# Side-chain variation in a minibinder against Mycobacterium Pks1

The starting design is a 94-residue minibinder modelled against a segment of the polyketide synthase Pks1 from Mycobacterium, which it meets with its first two helices.

Target sequence: MGLVCLQAAAVLGRPSAEDVDPDTEFGDLGFDSLTAVELRNRLKTATGLTLPPTVIFDHPTPTAVAEYVAQQMSGSRPTESGDPTSQVVEPAAAEVSVHA

Starting binder sequence: SNHISKAKLEYLLEMGFKMLFDIYLFLRREKKYEGFKDFRKALSSYKRLVRAAEKDPSTVTKTDMREFLKLVKKVVKENKIDLDYKDFENLINN

Here is the predicted structure of the unmutated complex.
Amino acid sequence: MGLVCLQAAAVLGRPSAEDVDPDTEFGDLGFDSLTAVELRNRLKTATGLTLPPTVIFDHPTPTAVAEYVAQQMSGSRPTESGDPTSQVVEPAAAEVSVHA
Amino acid sequence: SNHISKAKLEYLLEMGFKMLFDIYLFLRREKKYEGFKDFRKALSSYKRLVRAAEKDPSTVTKTDMREFLKLVKKVVKENKIDLDYKDFENLINN
Repeated sequence: MGLVCLQAAAVLGRPSAEDVDPDTEFGDLGFDSLTAVELRNRLKTATGLTLPPTVIFDHPTPTAVAEYVAQQMSGSRPTESGDPTSQVVEPAAAEVSVHA
Repeated sequence: SNHISKAKLEYLLEMGFKMLFDIYLFLRREKKYEGFKDFRKALSSYKRLVRAAEKDPSTVTKTDMREFLKLVKKVVKENKIDLDYKDFENLINN
């Protein structure tokens, strides 16, 4: 949650993650194709995950993306395979609190 | 050859995403619900390219990219979308 909103705010030029409504679809948050690419690239860098670029189509809100990212990191293959990129998964987005 | 270098593949996938997002926004805003059928076909093709590239980039060919572009062209033409795919097509061929 917090990571996705933080990165979305940065991409949109908003002052903080709190300025991004996590339940609003990306198309309604003011994203276009250029900013959507930048968001995915920022999330890829911040998490170390190979996020499919299509994640925004399947998970059209920041909340939905955060849940997907959390699922991919919580003992899924990229972290458990000893992938050296696992160290980038813990930025200031620890406030994603979808439970476990 | 039918081979795509890894650097070119990454750039093509980024361009492919941009084209799909522009199409998605257009269809949403214009309420062209019929266009989503063809959009989903183009999206499915793109997803297969992404998954293949993640597993082994060397398996993604120019033929695969041309099939994706064909689906993009169909949705663009049938919904009269102002989308320029010239750079994408040139990159495939060069």

On binder helix 1, F17 lies against target A36, V37, P53, I56 and F57, while F21 covers target F31, D32, S33, A36, I56 and F57. Binder L20 and Y24 also touch target F57, binder K18 rests on target S33, and binder R28 forms salt bridges with target E25 and D28. From helix 2, binder F39, L43, Y46 and V50 line up along target P53, T54 and F57, and binder K47 touches target T54 while pairing with target D58.

All structures and outcomes here are computed, and none has been confirmed by experiment. Each variant is made from the baseline, meaning the best design up to that point, and is compared with it.

## F39L

The F39L variant is predicted to bind about as tightly as the baseline. Binder F39, on helix 2, touches target F57, whereas the smaller leucine keeps no consistent contact and the binder shifts position. This aromatic contact therefore appears dispensable, but removing it brings no advantage, and F39 is retained.

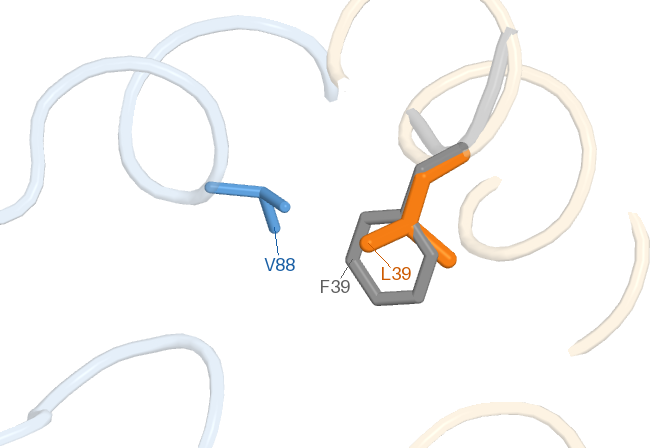
F39L near target V88, with the old binder laid onto the new pose, the old side chain in gray, the new one in orange and the target in blue. In every panel, a dashed line is a polar contact in that particular model; the text follows the consensus of the predictions, so the two can differ.

## F21W/K47T

Relative to the baseline, F21W/K47T seems to leave predicted complex formation unaffected. Tryptophan keeps the partners of binder F21, reaches target F26 and hydrogen-bonds to the backbone of target F31 and D32. Threonine at binder position 47 loses the salt bridge to target D58 and only grazes target T54.

As the pose adjusts, binder F17 exchanges target P53 for R40, binder R29 hydrogen-bonds to the backbone of target G27, and binder Y46 leaves target T54. The gains and losses may cancel, or each may matter little. Neither mutation is kept.

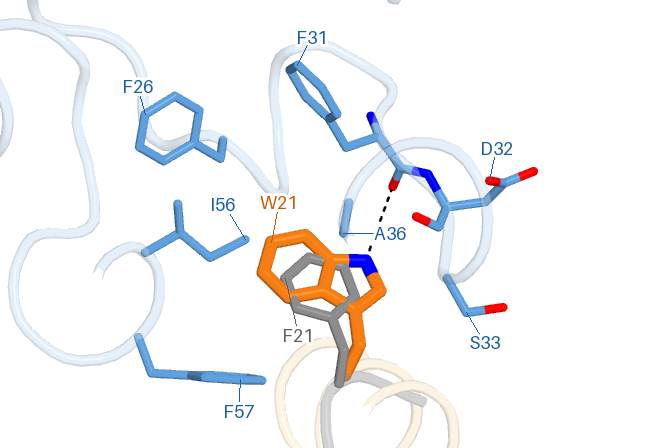
F21W among target F26, F31, D32, S33, A36, I56 and F57.

## F21A/D22T

The binder bearing F21A/D22T underperforms the baseline in the prediction. Alanine at binder position 21 still touches target S33 and F57 but cannot reach F31, D32, A36 or I56. Binder residue 22 only brushes target S33 in either form. In the altered pose, binder E14 and F17 engage target R40 and binder L25 meets target F31, while binder K18 leaves target S33.

Loss of the aromatic ring is the likelier cause, although the paired mutations cannot be separated here. The baseline stands.

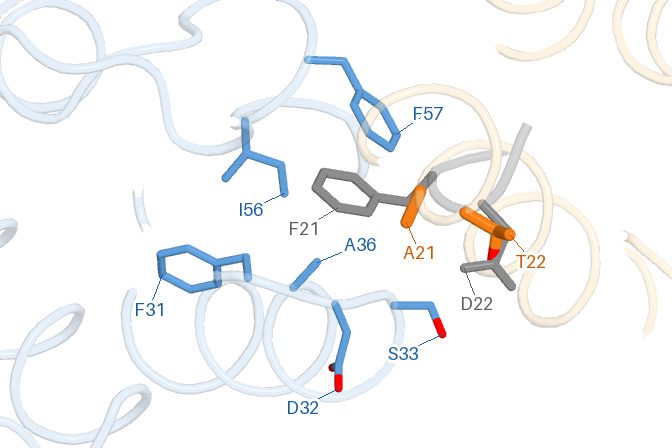
F21A/D22T with target F31, D32, S33, A36, I56 and F57.

## F21W

The F21W mutation alone is neutral for predicted binding. The indole again preserves the phenylalanine's contacts, extends to target F26 and hydrogen-bonds to the loop backbone at target F31 and D32. The site seems to accept a larger aromatic group without rewarding the added contacts, so F21 stays. The similar result for F21W/K47T suggests that K47T costs little, at least alongside tryptophan.

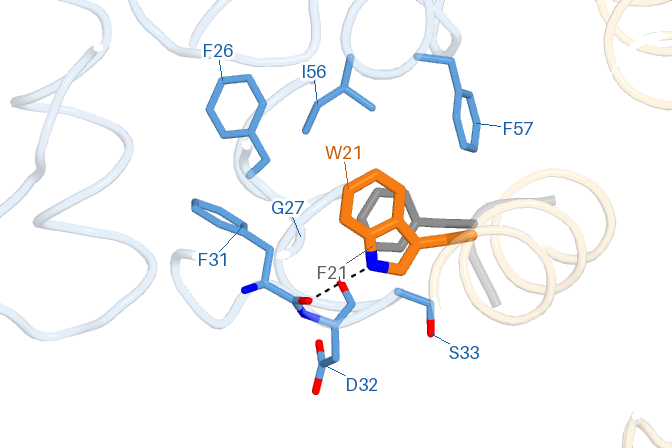
F21W beside target F26, G27, F31, D32, S33, I56 and F57.

## F21S

The F21S variant is expected to bind more loosely than the baseline and is set aside. It yields no reliable arrangement of the complex, so the serine's contacts are unknown. A small polar side chain presumably cannot fill the space that binder F21 occupies between target F31, A36, I56 and F57.

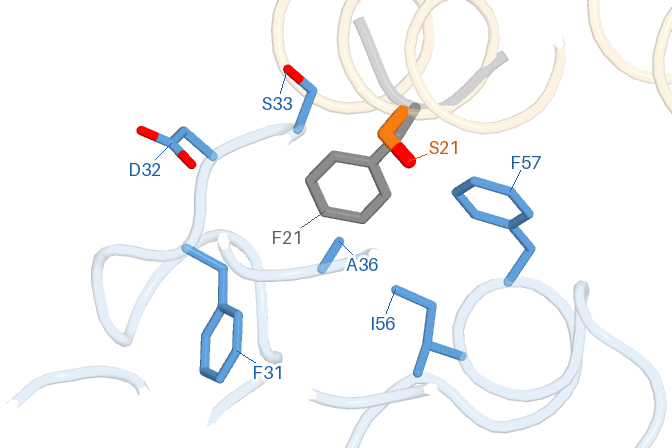
F21S with target F31, D32, S33, A36, I56 and F57.

## F21R

Compared with the baseline, F21R strongly disfavors complex formation in the model. The binder again cannot be placed with confidence. Arginine is large, but it would bring a charge into a mostly nonpolar site. Taken together, the variants at binder position 21 suggest a need for aromatic bulk that size alone does not meet, and phenylalanine remains.

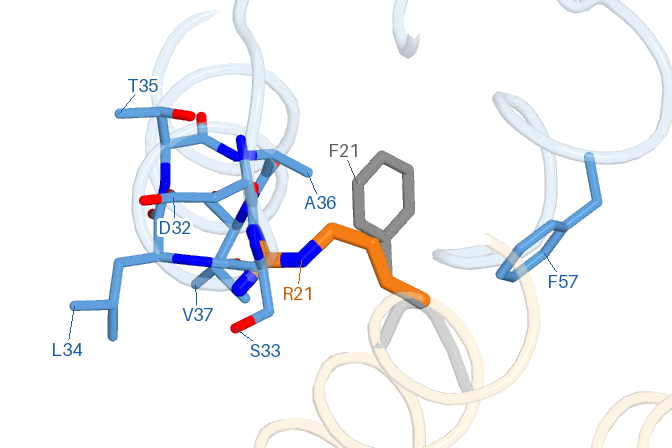
F21R laid onto the earlier design's pose, with target D32 through V37 and F57.

## F17Y

The binder carrying F17Y falls below the baseline in predicted binding and is not kept. Binder F17 sits among the hydrophobic target residues A36, V37, P53, I56 and F57. Tyrosine adds a hydroxyl that may lack room or a hydrogen-bond partner there, although the variant gives no dependable pose against which to check this.

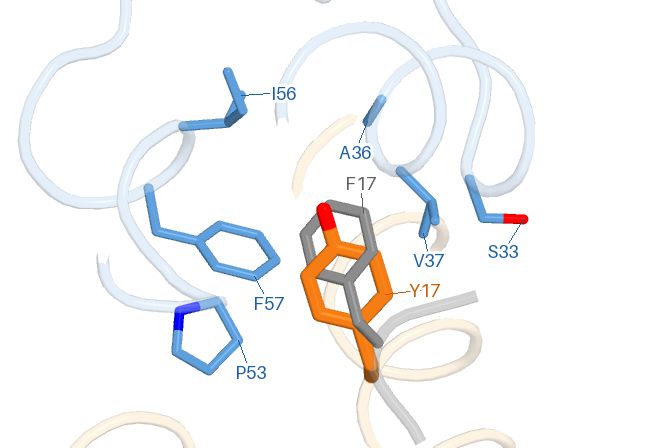
F17Y among target S33, A36, V37, P53, I56 and F57.

## Y24L

The Y24L mutation makes little difference to predicted binding. Leucine at this helix 1 position touches target F57 as tyrosine does, while a shift in pose separates binder L43 from target T54. An aromatic ring thus seems unnecessary at binder position 24. The starting design remains the baseline.

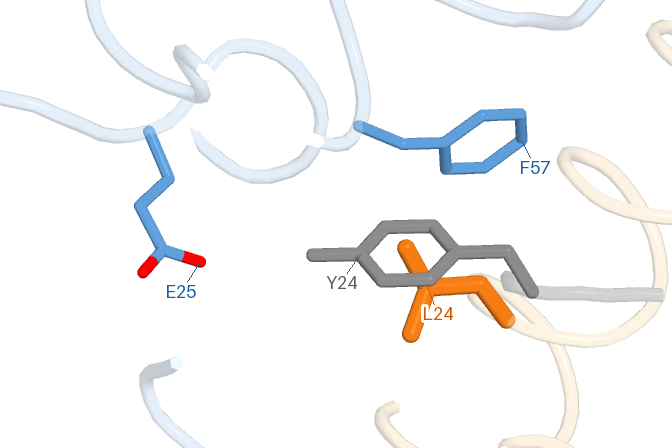
Y24L beside target E25 and F57.

## K18M

The K18M variant is predicted to bind more tightly than the baseline. Lysine at this helix 1 position touches only target S33, whereas methionine also lies across L34 and V37 on the same target helix. A flexible, uncharged side chain plausibly suits this nonpolar surface well enough to outweigh the contact between binder L43 and target T54, which is lost as the pose moves. K18M is carried forward into the baseline.

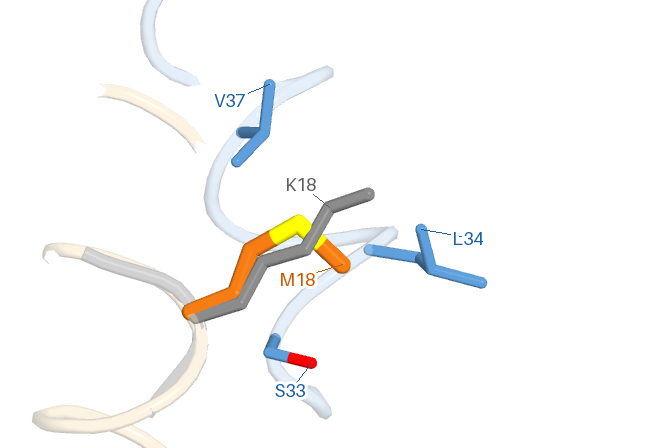
K18M with target S33, L34 and V37, the old binder laid onto the new pose.

## Y24D/R28K

Relative to the K18M baseline, Y24D/R28K seems to favor complex formation in the model. In that baseline, binder Y24 hydrogen-bonds to target E25 and touches target F57, and aspartate keeps only the latter contact. Lysine at binder position 28 preserves the salt bridge to target E25 but gives up the one to target D28.

These local losses do not explain the gain, which may come from the accompanying change of pose. Binder F17 gains target I56, binder R29 hydrogen-bonds to the backbone of target G27 and binder L43 returns to target T54, while binder Y46 leaves target P53. Neither mutation can be credited alone, and both join the baseline.

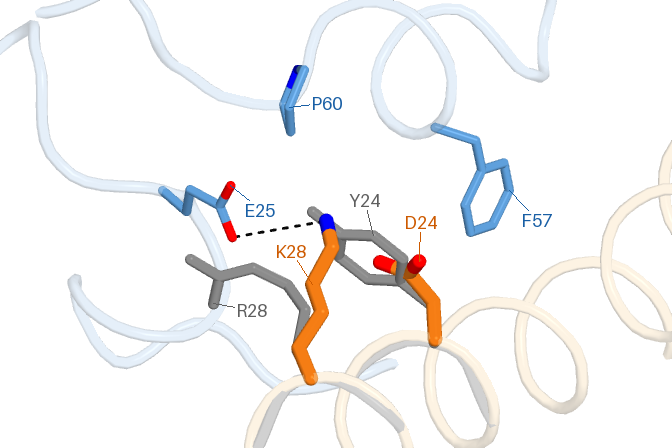
Y24D/R28K with target E25, F57 and P60, the old binder laid onto the new pose.

## Y46L

The binder bearing Y46L outperforms the baseline in the prediction. Both side chains at this helix 2 position rest on target T54, so the visible differences lie elsewhere. Binder E14 gains a salt bridge to target R40, while binder R29 and L43 lose their respective contacts with target G27 and T54. The smaller leucine may let the binder settle into a position that favors this charge pair. The baseline now carries K18M/Y24D/R28K/Y46L.

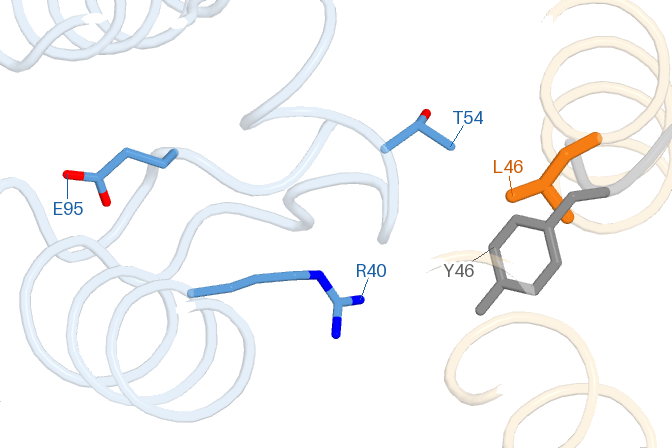
Y46L with target R40, T54 and E95.

## E14F

The E14F mutation severely hurts predicted binding. Glutamate on binder helix 1 touches target V37 and pairs with target R40. Phenylalanine lies against target V37, R40 and P53, and binder F17 gains target T54, but the salt bridge is gone. Broader packing apparently cannot replace a complementary charge beside the arginine, and E14 is retained.

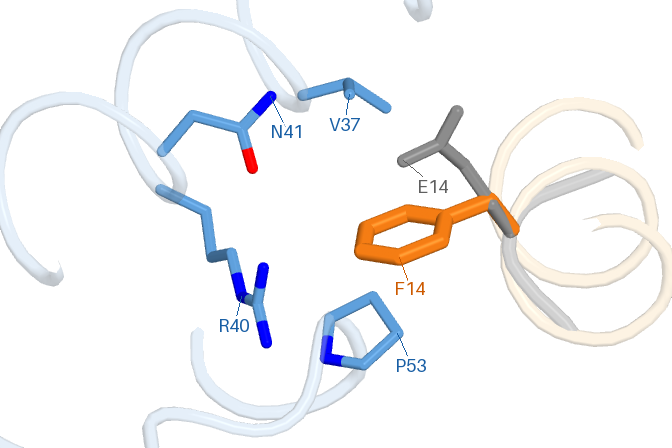
E14F with target V37, R40, N41 and P53, the old binder laid onto the new pose.

## L20Y

The L20Y variant is expected to bind far more loosely than the baseline and is discarded. Binder L20, on helix 1, sits against target F57, and with tyrosine the placement of the binder becomes uncertain. Because several binder side chains already surround that target ring, crowding by the bulkier tyrosine is a plausible explanation.

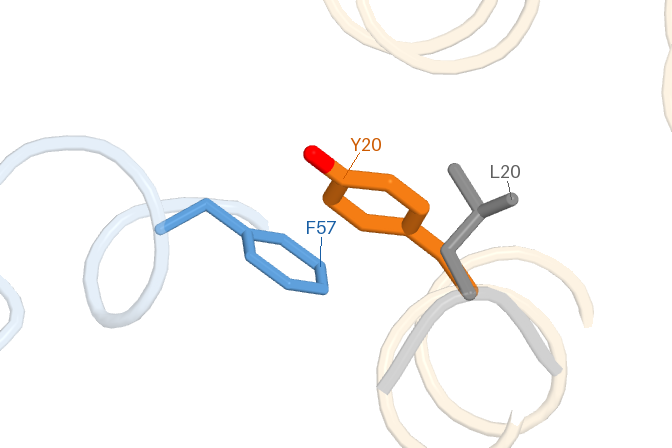
L20Y laid onto the earlier design's pose, beside target F57.

## K28S

Against the baseline, K28S appears to disfavor the modelled complex. Binder K28 forms a salt bridge with E25 in a target loop, whereas the short, neutral serine makes no lasting contact. This position seems to need the reach and positive charge that lysine and arginine share, so K28 stays.

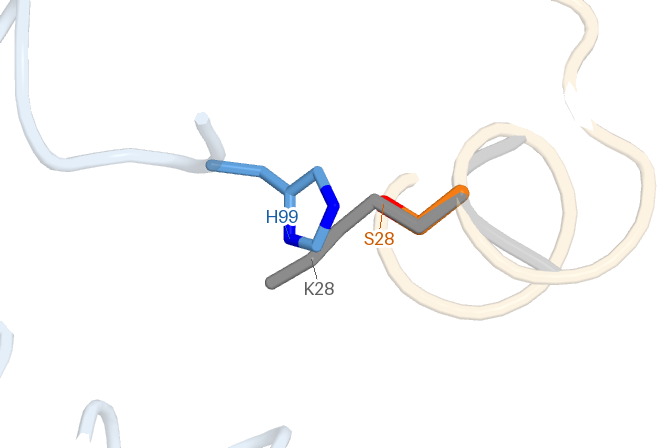
K28S with target H99, the old binder laid onto the new pose.

## M18I

The binder with M18I underperforms the baseline in predicted binding. Isoleucine keeps contact with target S33 and V37 but loses L34, which the original lysine also fails to engage. Hydrophobicity alone therefore seems insufficient, and the longer, unbranched methionine probably covers this helical surface better. Binder M18 is retained.

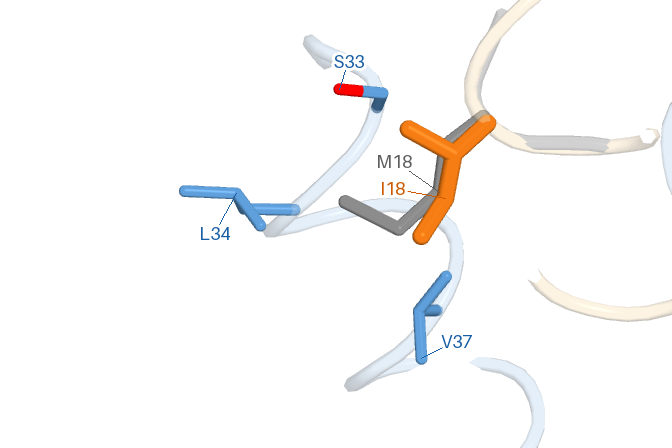
M18I beside target S33, L34 and V37.

## E14M/K47M

The E14M/K47M mutations greatly weaken predicted binding and are not adopted. They remove the binder charges that pair with target R40 and D58, and no trustworthy pose emerges. The result for E14F and the earlier tolerance of K47T point toward binder position 14 as the larger factor, but this variant cannot apportion the effect.

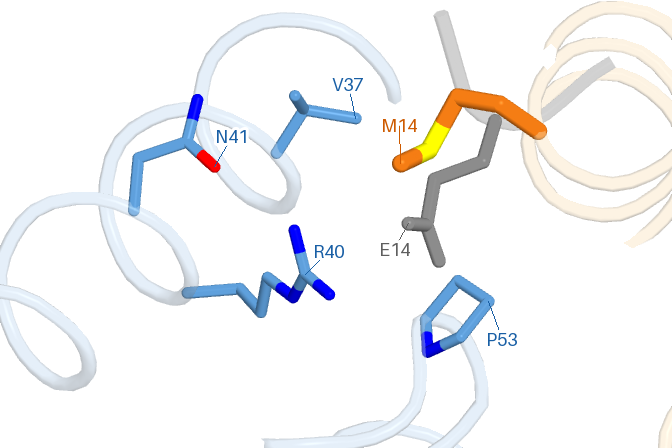
E14M with target V37, R40, N41 and P53.

## K18M/Y24D/R28K/Y46L and the preferences of the target

The best design of the series carries K18M/Y24D/R28K/Y46L. Its predicted binding is far better than that of the start, and its interface is modelled with confidence.

Final binder sequence: SNHISKAKLEYLLEMGFMMLFDIDLFLKREKKYEGFKDFRKALSSLKRLVRAAEKDPSTVTKTDMREFLKLVKKVVKENKIDLDYKDFENLINN

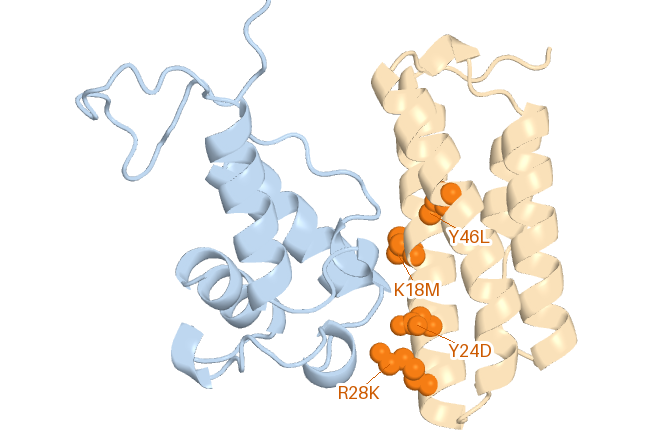
The whole final complex, with the target in pale blue, the binder in pale orange and the side chains that differ from the start as orange spheres.

The predictions favor a hydrophobic center on binder helix 1. Phenylalanine at 17 and phenylalanine or tryptophan at 21 cover the surface around target A36, I56 and F57, leucine at 20 flanks target F57, and methionine at 18 spans target S33, L34 and V37. Binder helix 2 adds packing along target P53, T54 and F57, with leucine preferred to tyrosine at binder position 46. Binder positions 24 and 39 each tolerate the loss of an aromatic ring.

Around this center, the predictions favor complementary charges, namely glutamate at binder position 14 for target R40 and a long basic side chain at binder position 28 for target E25. The evidence for the pairing of binder K47 with target D58 is weaker. In the binder, they argue against small or charged residues at 21, tyrosine at 17 or 20, isoleucine or lysine in place of methionine at 18, and loss of charge at 14 or 28.